The target is the MntA family adenylyltransferase antitoxin of a type VII toxin-antitoxin system from Lysinibacillus, or possibly one domain of it: MQRNWQKVVVEKLATAVKPAFVIVFGYYARGSAREDSDLDIAYFADKPLSSYERFLLAGEIAQACNVDIDLVDMKTVDTVFAAQIFSSGMVIDR

The starting design is a 68-residue minibinder: NLIPLGVDFSGLTQAQADSALAHIVKAIADILADPEKRKKHMDGGEYIKADVLKEIIREAREKAIAEN

The predicted pose of the binder on its target:
């Protein structure tokens, strides 16, 4: 995985959607990630992306970071998922 | 830097969780819509400050509990 992956994620998302915040959740946030773990990223932005556009963006970030990316739009998740992200997630601070 | 959000929603009813999320979305929207709030609560006009986001979530949880 790319050593500066937080910076890369932030820069790619800023270019694509200009998010108000970016949260890491899942195994990477819990400190239990393995070699094959996805990097789970949630963002909040006014600019909408289709599911296909988000899939392509996730692929672009994955190539740049050399790790599989699961990219989540906070405006489209249900309450249970949002609660998990806010409870266990870590916000990327510049 | 990764900063934990750390606000535990596990004890909330569905109604409380729904209310908390609505409060969070509204608080973020209010900041984004108001130039004065953007200046105060966002780094360089780009990202909401981490401590501000944590407080928004914490307050929303407390409001949601109080409403029920």
């Amino acid at each position: 995985m790319q050593r500066n992956w937080q910076k890369v994620v932030v820069e790619k998302l800023a270019t694509a959607v200009k998010p108000a915040f970016v949260i890491v959740f899942g195994y990477y946030a819990r400190g239990s990630a393995r070699e094959d773990s996805d990097l789970d990223i949630a963002y909040f932005a006014d600019k909408p992306l289709s599911s296909y556009e988000r899939f392509l963006l996730a692929g672009e970030i994955a190539q740049a970071c050399n790790v599989d990316i699961d990219l989540v739009d906070m405006k489209t998740v249900d309450t249970v998922f949002a609660a998990q992200i806010f409870s266990s997630g870590m916000v990327i601070d510049r | 830097n990764l900063i934990p959000l750390g606000v535990d929603f596990s004890g909330l009813t569905q109604a409380q969780a729904d209310s908390a999320l609505a409060h969070i979305v509204k608080a973020i929207a209010d900041i984004l819509a108001d130039p004065e709030k953007r200046k105060k609560h966002m780094d360089g006009g780009e990202y909401i400050k981490a401590d501000v986001l944590k407080e928004i979530i914490r307050e929303a949880r407390e409001k949601a509990i109080a409403e029920n």

The binder's short opening strand lies along the target's strand at Val91 to Asp93, held by backbone hydrogen bonds. The binder's first helix crosses a mostly nonpolar surface running from target Thr79 past Phe86 to Phe21 and Phe44. A later binder loop meets target Ala20 and Arg94, and the third helix touches target Phe21, Phe86 and Val91.

Every structure and every change in binding described here is computed, not measured. Each variant is built on the current lead, the best design up to that point, and compared with it.

## Variant 1: V7T/L21I

Binder Val7, in a loop, makes a backbone hydrogen bond to target Ser87, while Leu21, in the first helix, rests on target Thr79 and Ala82. In the prediction, V7T/L21I renders the binder stickier toward the target.

Thr7 only grazes target Phe86 and Ser87, but Ile21 keeps the leucine's partners and adds Ala83 and Phe86. Elsewhere, binder Tyr47 loses its packing on target Ala20 and Val22. Isoleucine branches closer to the backbone than leucine and may fit this patch more snugly, although the two mutations are not separated. This variant becomes the current lead.

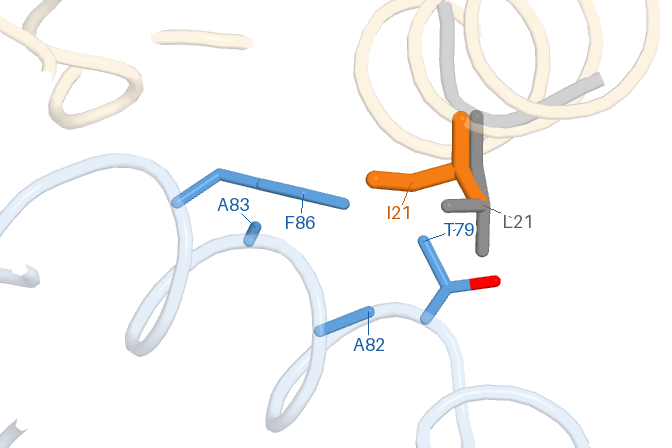
L21I beside target Thr79, Ala82, Ala83 and Phe86, with the old side chain in gray, the new one in orange and target residues in blue. The close-ups each come from a single predicted structure, whose polar contacts are dashed; the discussion ignores those that don't recur across predictions.

## Variant 2: I3A/E46R

Binder Ile3 pairs its backbone with target Val91 and lays its side chain on Val91 and Asp93. Binder Glu46 forms a salt bridge with target Arg94. The I3A/E46R substitution sharply reduces predicted affinity.

Ala3 retains the backbone bond but none of the packing. Arg46, now carrying the same charge as the former partner, merely brushes target Ala14, Pro19 and Ala20. Either loss could account for the decline, and neither mutation is kept.

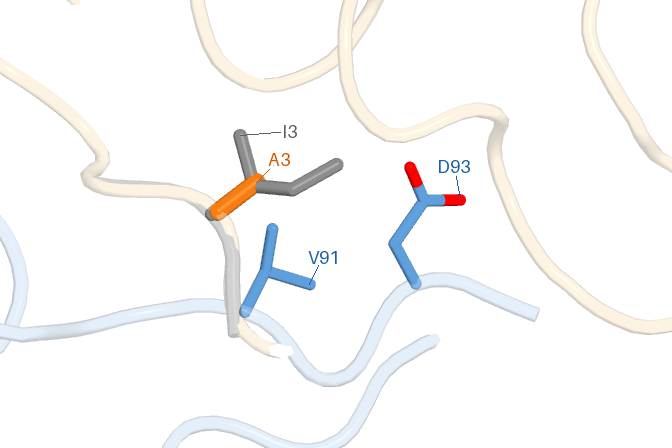
I3A with target Val91 and Asp93.

## Variant 3: D8E/Q14N

Both binder residues are peripheral: Asp8 just reaches target Ser87, and Gln14 skims Thr79 and Val80. It seems from the model that D8E/Q14N binds less strongly than the current lead.

Glu8 still scarcely meets Ser87, and Asn14 grazes only Val80. Binder Ile21 loses its packing on target Thr79, while Tyr47 regains target Val22. These small shifts offer no clear explanation. The lead is unchanged.

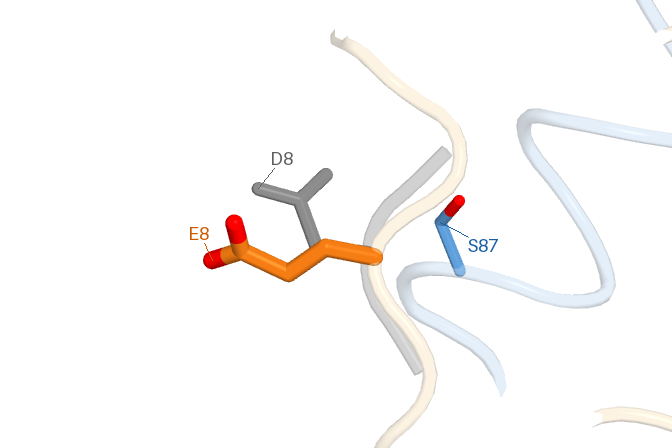
D8E with target Ser87.

## Variant 4: I3Y/D8Y

Tyrosine replaces both binder Ile3, which sits on target Val91 and Asp93, and Asp8, at the fringe of target Ser87. Per the model, I3Y/D8Y probably lowers affinity by a wide margin.

Tyr3 keeps the backbone bond and the Asp93 contact but no longer packs on Val91, and Tyr8 remains marginal. Binder Leu32 leaves target Ala20, though Gln14 and Tyr47 gain hydrogen bonds to target Thr79 and the Val22 backbone. A flat ring may suit the strand less well than a branched side chain, but the contacts hardly explain so large a drop. Both mutations are discarded.

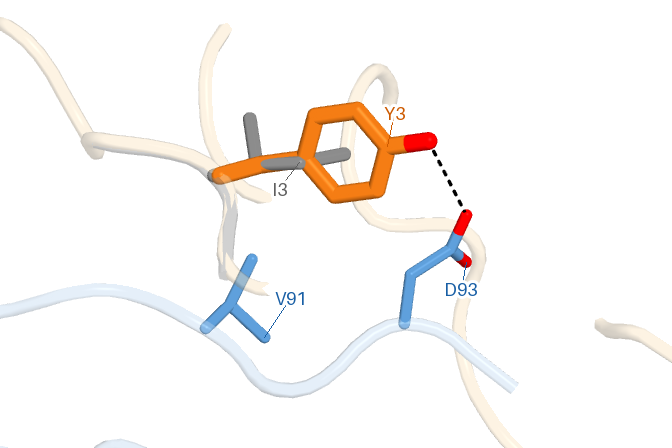
I3Y with target Val91 and Asp93.

## Variant 5: L2S

Binder Leu2 nestles among target Trp5, Gln6, Val24, Met90 and Ile92. The predicted consequence of L2S is greatly weakened binding.

Ser2 reaches only Met90, and the neighboring Ile3 slips off target Val91. Because this mutation stands alone, the loss can be assigned to it. A small polar side chain probably leaves a largely hydrophobic pocket unfilled, removing an anchor for the strand. Leu2 stays.

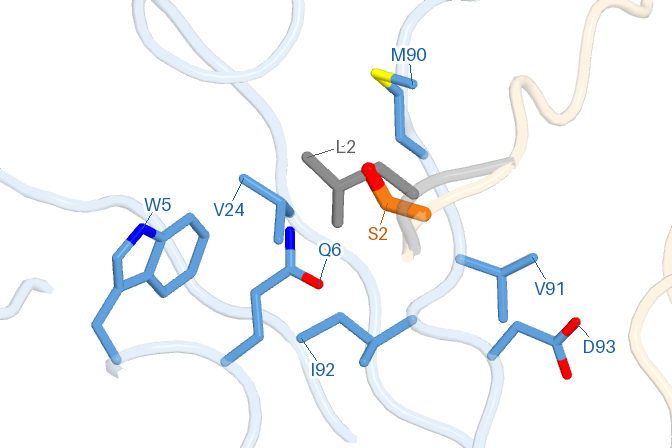
L2S among target Trp5, Gln6, Val24 and Met90 to Asp93.

## Variant 6: L53V/I57T

In the binder's third helix, Leu53 spans target Phe21 and Val91, and Ile57 leans on target Phe86. In the model, L53V/I57T looks like a worse binder than the current lead.

The shorter Val53 touches Phe21 but not Val91. Thr57 still meets Phe86, though with a smaller, more polar side chain. Binder Tyr47 gains contacts with target Ala20 and Val22, evidently too little to compensate. Thinner hydrophobic packing is the likely cause, and the variant is set aside.

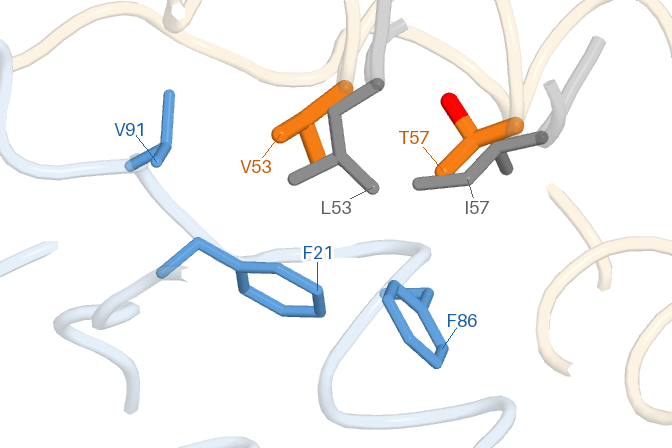
L53V and I57T with target Phe21, Phe86 and Val91.

## Variant 7: I21A

Binder Ile21 covers target Thr79, Ala82, Ala83 and Phe86. Changing it to alanine is predicted to leave the binder far less sticky toward the target.

Ala21 touches only Thr79. The target's alanines have little side chain to offer, so the binder presumably has to supply the bulk that closes this part of the interface. The lead retains Ile21.

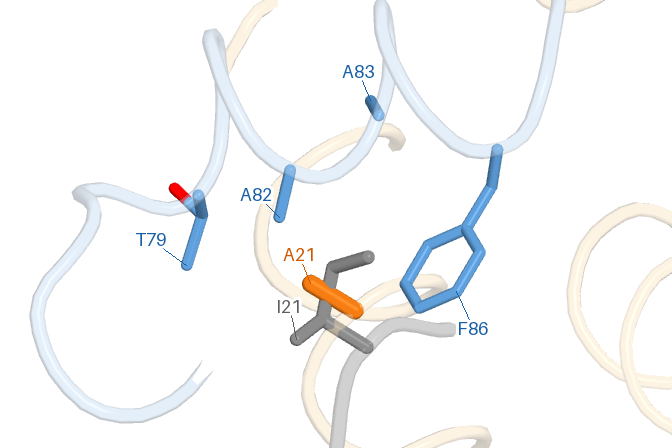
I21A with target Thr79, Ala82, Ala83 and Phe86.

## Variant 8: L2V/Y47Q

Binder Leu2 occupies the pocket beside target Trp5, and Tyr47 lies against target Arg94. The L2V/Y47Q substitution greatly reduces computed affinity.

Val2 holds on to target Gln6, Met90 and Ile92 but falls short of Trp5 and Val24, and Ile3 again loses target Val91. Gln47 packs on target Ala20 and Arg94. The resemblance to L2S suggests that position 2 needs reach as well as hydrophobicity, although Y47Q may contribute. Neither mutation is carried forward.

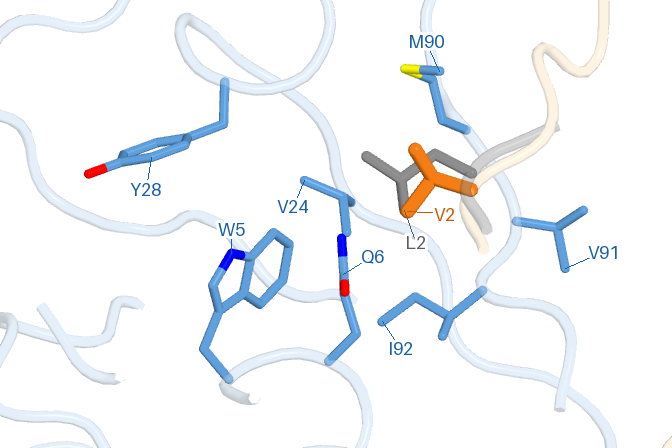
L2V among target Trp5, Gln6, Val24, Tyr28, Met90, Val91 and Ile92.

## Variant 9: V25F

Binder Val25, one helical turn beyond Ile21, has no consistent contact with the target. It seems from the prediction that V25F binds more strongly than the current lead.

Phe25 packs against target Phe44, Met74 and Phe86. Its ring apparently crosses a gap that valine cannot, reaching aromatic and methionine side chains that are natural partners for it. With no accompanying mutation, the gain belongs to V25F, which joins V7T and L21I in the lead.

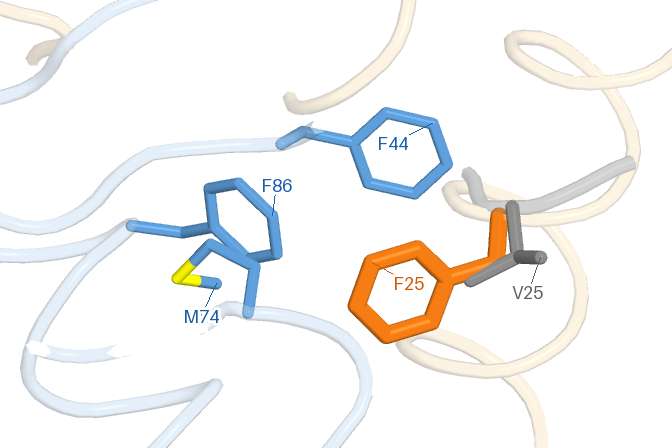
V25F with target Phe44, Met74 and Phe86.

## Variant 10: L5I/Y47F

Binder Leu5 packs on target Ile23, Phe86, Gly89 and Val91 and makes a backbone bond to Gly89. In the present lead, Tyr47 touches target Val10, Pro19, Phe21 and Arg94. Per the model, L5I/Y47F probably makes little difference to affinity.

Ile5 reproduces the leucine's contacts. Phe47 keeps only Val10 and Pro19, and binder Thr7 loses a backbone bond to target Ser87. Position 5 appears to accept either isomer, and the hydroxyl at 47 seems dispensable, unless opposing effects cancel. The lead stands.

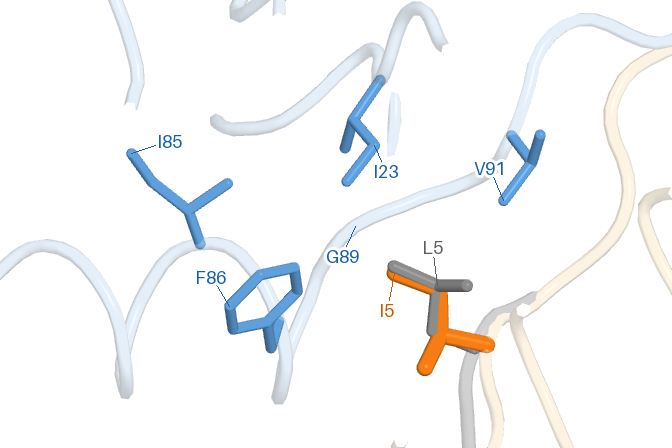
L5I with target Ile23, Ile85, Phe86, Gly89 and Val91.

## Variant 11: N1I/L2R

Binder Asn1 hydrogen-bonds through its backbone to target Gln6 and Asp93, next to Leu2 in its pocket. The expected consequence of N1I/L2R is much weaker binding.

Ile1 preserves those bonds and adds packing on Asp93. Arg2 reaches target Trp5, Gln6, Val24 and Met90, and even hydrogen-bonds to Gln6, but loses Ile92. Placing a charge in a mostly nonpolar pocket probably costs more than the new bond repays, though N1I is not tested alone. The variant is dropped.

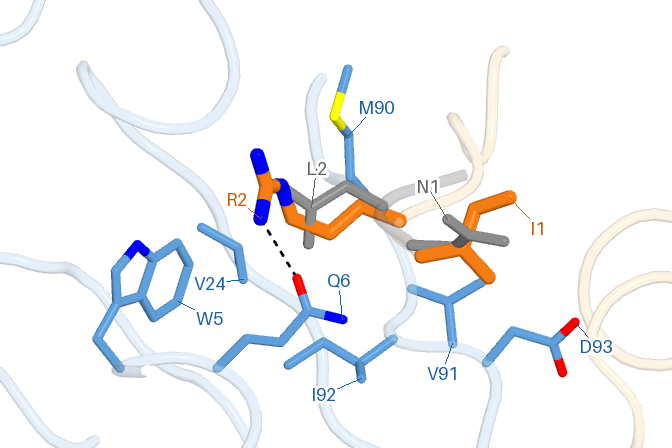
N1I and L2R among target Trp5, Gln6, Val24 and Met90 to Asp93.

## Variant 12: A17L/D43E

Binder Ala17, in the first helix, lightly touches target Thr79. Binder Asp43, in a loop, sits near the similarly charged target Asp93. In the model, A17L/D43E looks like a better binder than the current lead.

Leu17 grazes target Val80 and Ala83, while Glu43 has no lasting target contact. Relief of charge repulsion and a little more nonpolar cover are both plausible reasons, but neither is isolated. Both mutations enter the lead.

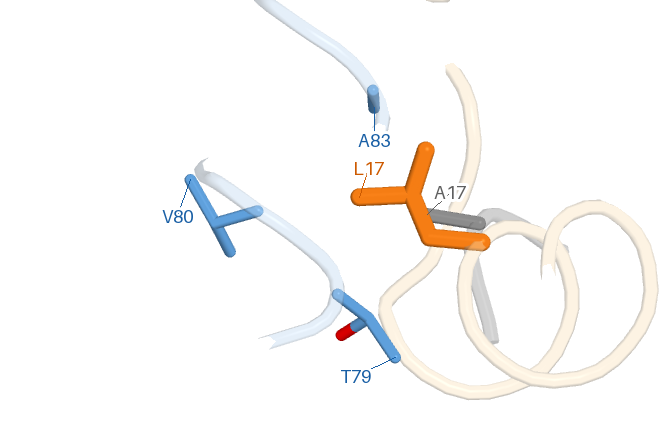
A17L with target Thr79, Val80 and Ala83.

## Variant 13: I21F/L53F

Phenylalanine replaces binder Ile21, on the target helix from Thr79 to Phe86, and Leu53, on target Phe21 and Val91. I21F/L53F is predicted to render the binder much less sticky toward the target.

The binder's Phe21 keeps the isoleucine's partners, and Phe53 adds target Ile23 and Phe86. However, binder Phe25 loses target Phe86, and Leu5 loses its packing on Gly89. The new rings probably crowd an already filled interface, showing that added contacts need not mean a better fit. Neither is retained.

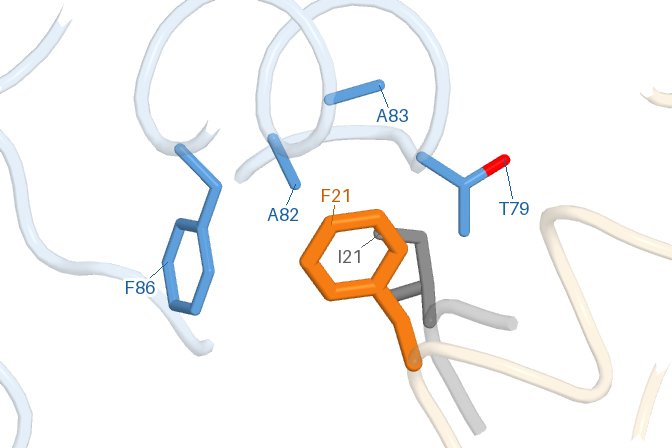
I21F with target Thr79, Ala82, Ala83 and Phe86.

## Variant 14: F9M/F25Y

Binder Phe9 rests on target Ala83, and Phe25 on target Phe44, Met74 and Phe86. The F9M/F25Y substitution is roughly neutral with respect to predicted affinity.

Met9 still covers Ala83 and makes a backbone bond to target Ser87. Tyr25 stays against both target phenylalanines and exchanges packing on Met74 for a hydrogen bond to its backbone. The ring, rather than the hydroxyl, is probably what counts at 25. The lead keeps Phe9 and Phe25.

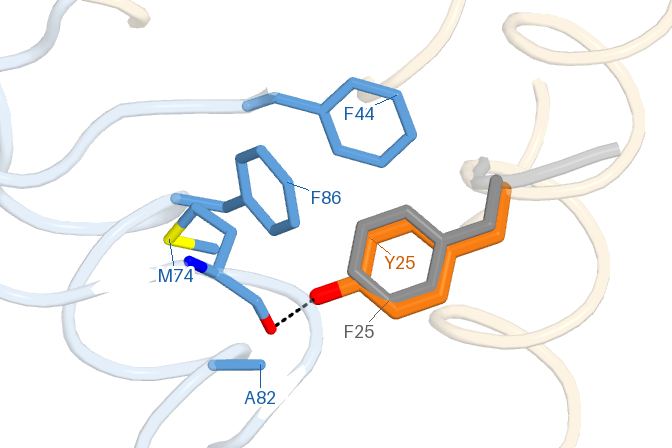
F25Y with target Phe44, Met74, Ala82 and Phe86.

## Variant 15: L17K/A50P

Binder Leu17 skims target Val80 and Ala83, while Ala50, in the third helix, packs on target Asp93. It seems from the model that L17K/A50P binds about as strongly as the current lead.

Lys17 packs on Ala83, presumably through its hydrocarbon stem, and Pro50 adds target Val91. Binder Phe9 and Asp18 gain contacts with target Ser87 and Thr79, respectively, but Glu43 approaches target Asp93 and Leu32 leaves target Ala20. Gains and losses may balance. The lead does not change.

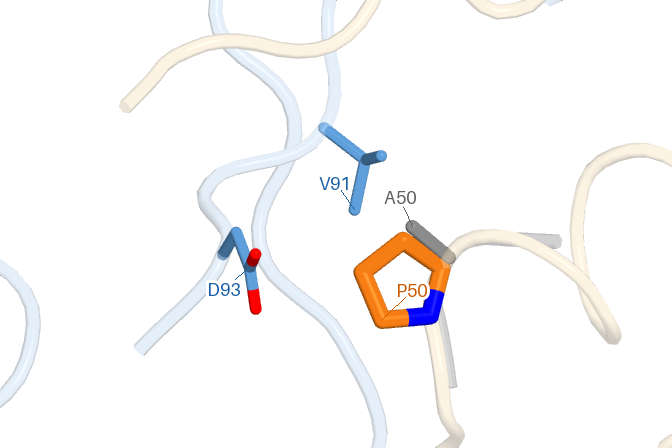
A50P with target Val91 and Asp93.

## Variant 16: I3M/L5Q

Binder Ile3 and Leu5 form backbone bonds to target Val91 and Gly89, respectively. Ile3 also packs on target Asp93, and Leu5 on Ile23, Phe86, Gly89 and Val91. Per the model, I3M/L5Q probably lowers affinity.

Neither Met3 nor Gln5 holds a stable target contact. Binder Asn1 loses its bond to target Asp93, and Leu2 loses target Gln6 and Val24, while Leu53 and Lys54 pick up target Ile23 and Val91. The strand appears to loosen, perhaps because polar glutamine suits the leucine's nonpolar site poorly, though I3M may share responsibility. The variant is not adopted.

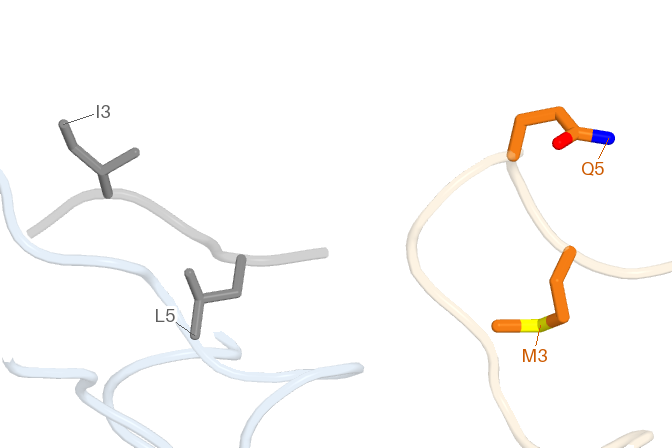
L5Q and I3M, with the old binder laid onto the new pose and no target residue close enough to be drawn.

## The resulting design

The best design is variant 12, which carries V7T/A17L/L21I/V25F/D43E: NLIPLGTDFSGLTQAQLDSAIAHIFKAIADILADPEKRKKHMEGGEYIKADVLKEIIREAREKAIAEN

Its interface is modelled with confidence, and it is predicted to bind far better than the starting design.

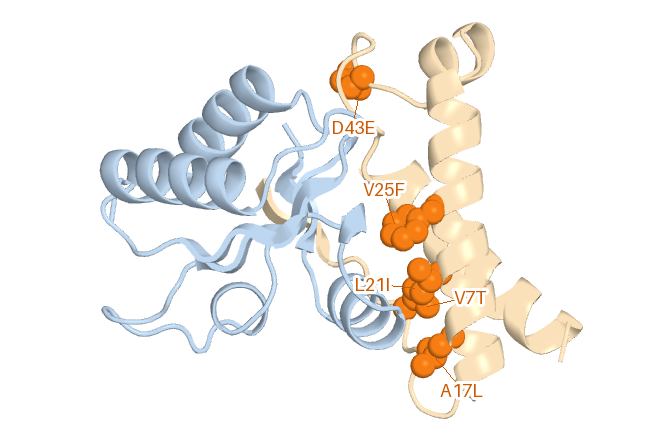
The whole final complex, with the target in pale blue, the binder in pale orange and side chains that differ from the start as orange spheres.

## What the target wants

The predictions favor a binder whose opening strand and adjoining loop pair with the target backbone at Gly89, Val91 and Asp93. Binder position 2 does best with leucine in the pocket beside target Trp5, Val24 and Ile92, where variants with shorter or charged residues fare much worse. Isoleucine is the safest choice at 3, and leucine or isoleucine at 5, although that evidence comes from paired mutations.

Around target Phe86, the predictions favor hydrophobic side chains matched to the available space: isoleucine at binder position 21, an aromatic ring at 25 reaching target Phe44 and Met74, leucine at 53 and isoleucine at 57. Positions 9, 17 and 50 appear more tolerant. The changes to avoid are alanine at 21, shrinking 53 and 57 together, and rings at both 21 and 53. More tentatively, the predictions favor keeping binder Glu46, which can pair with target Arg94, and holding acidic side chains away from target Asp93.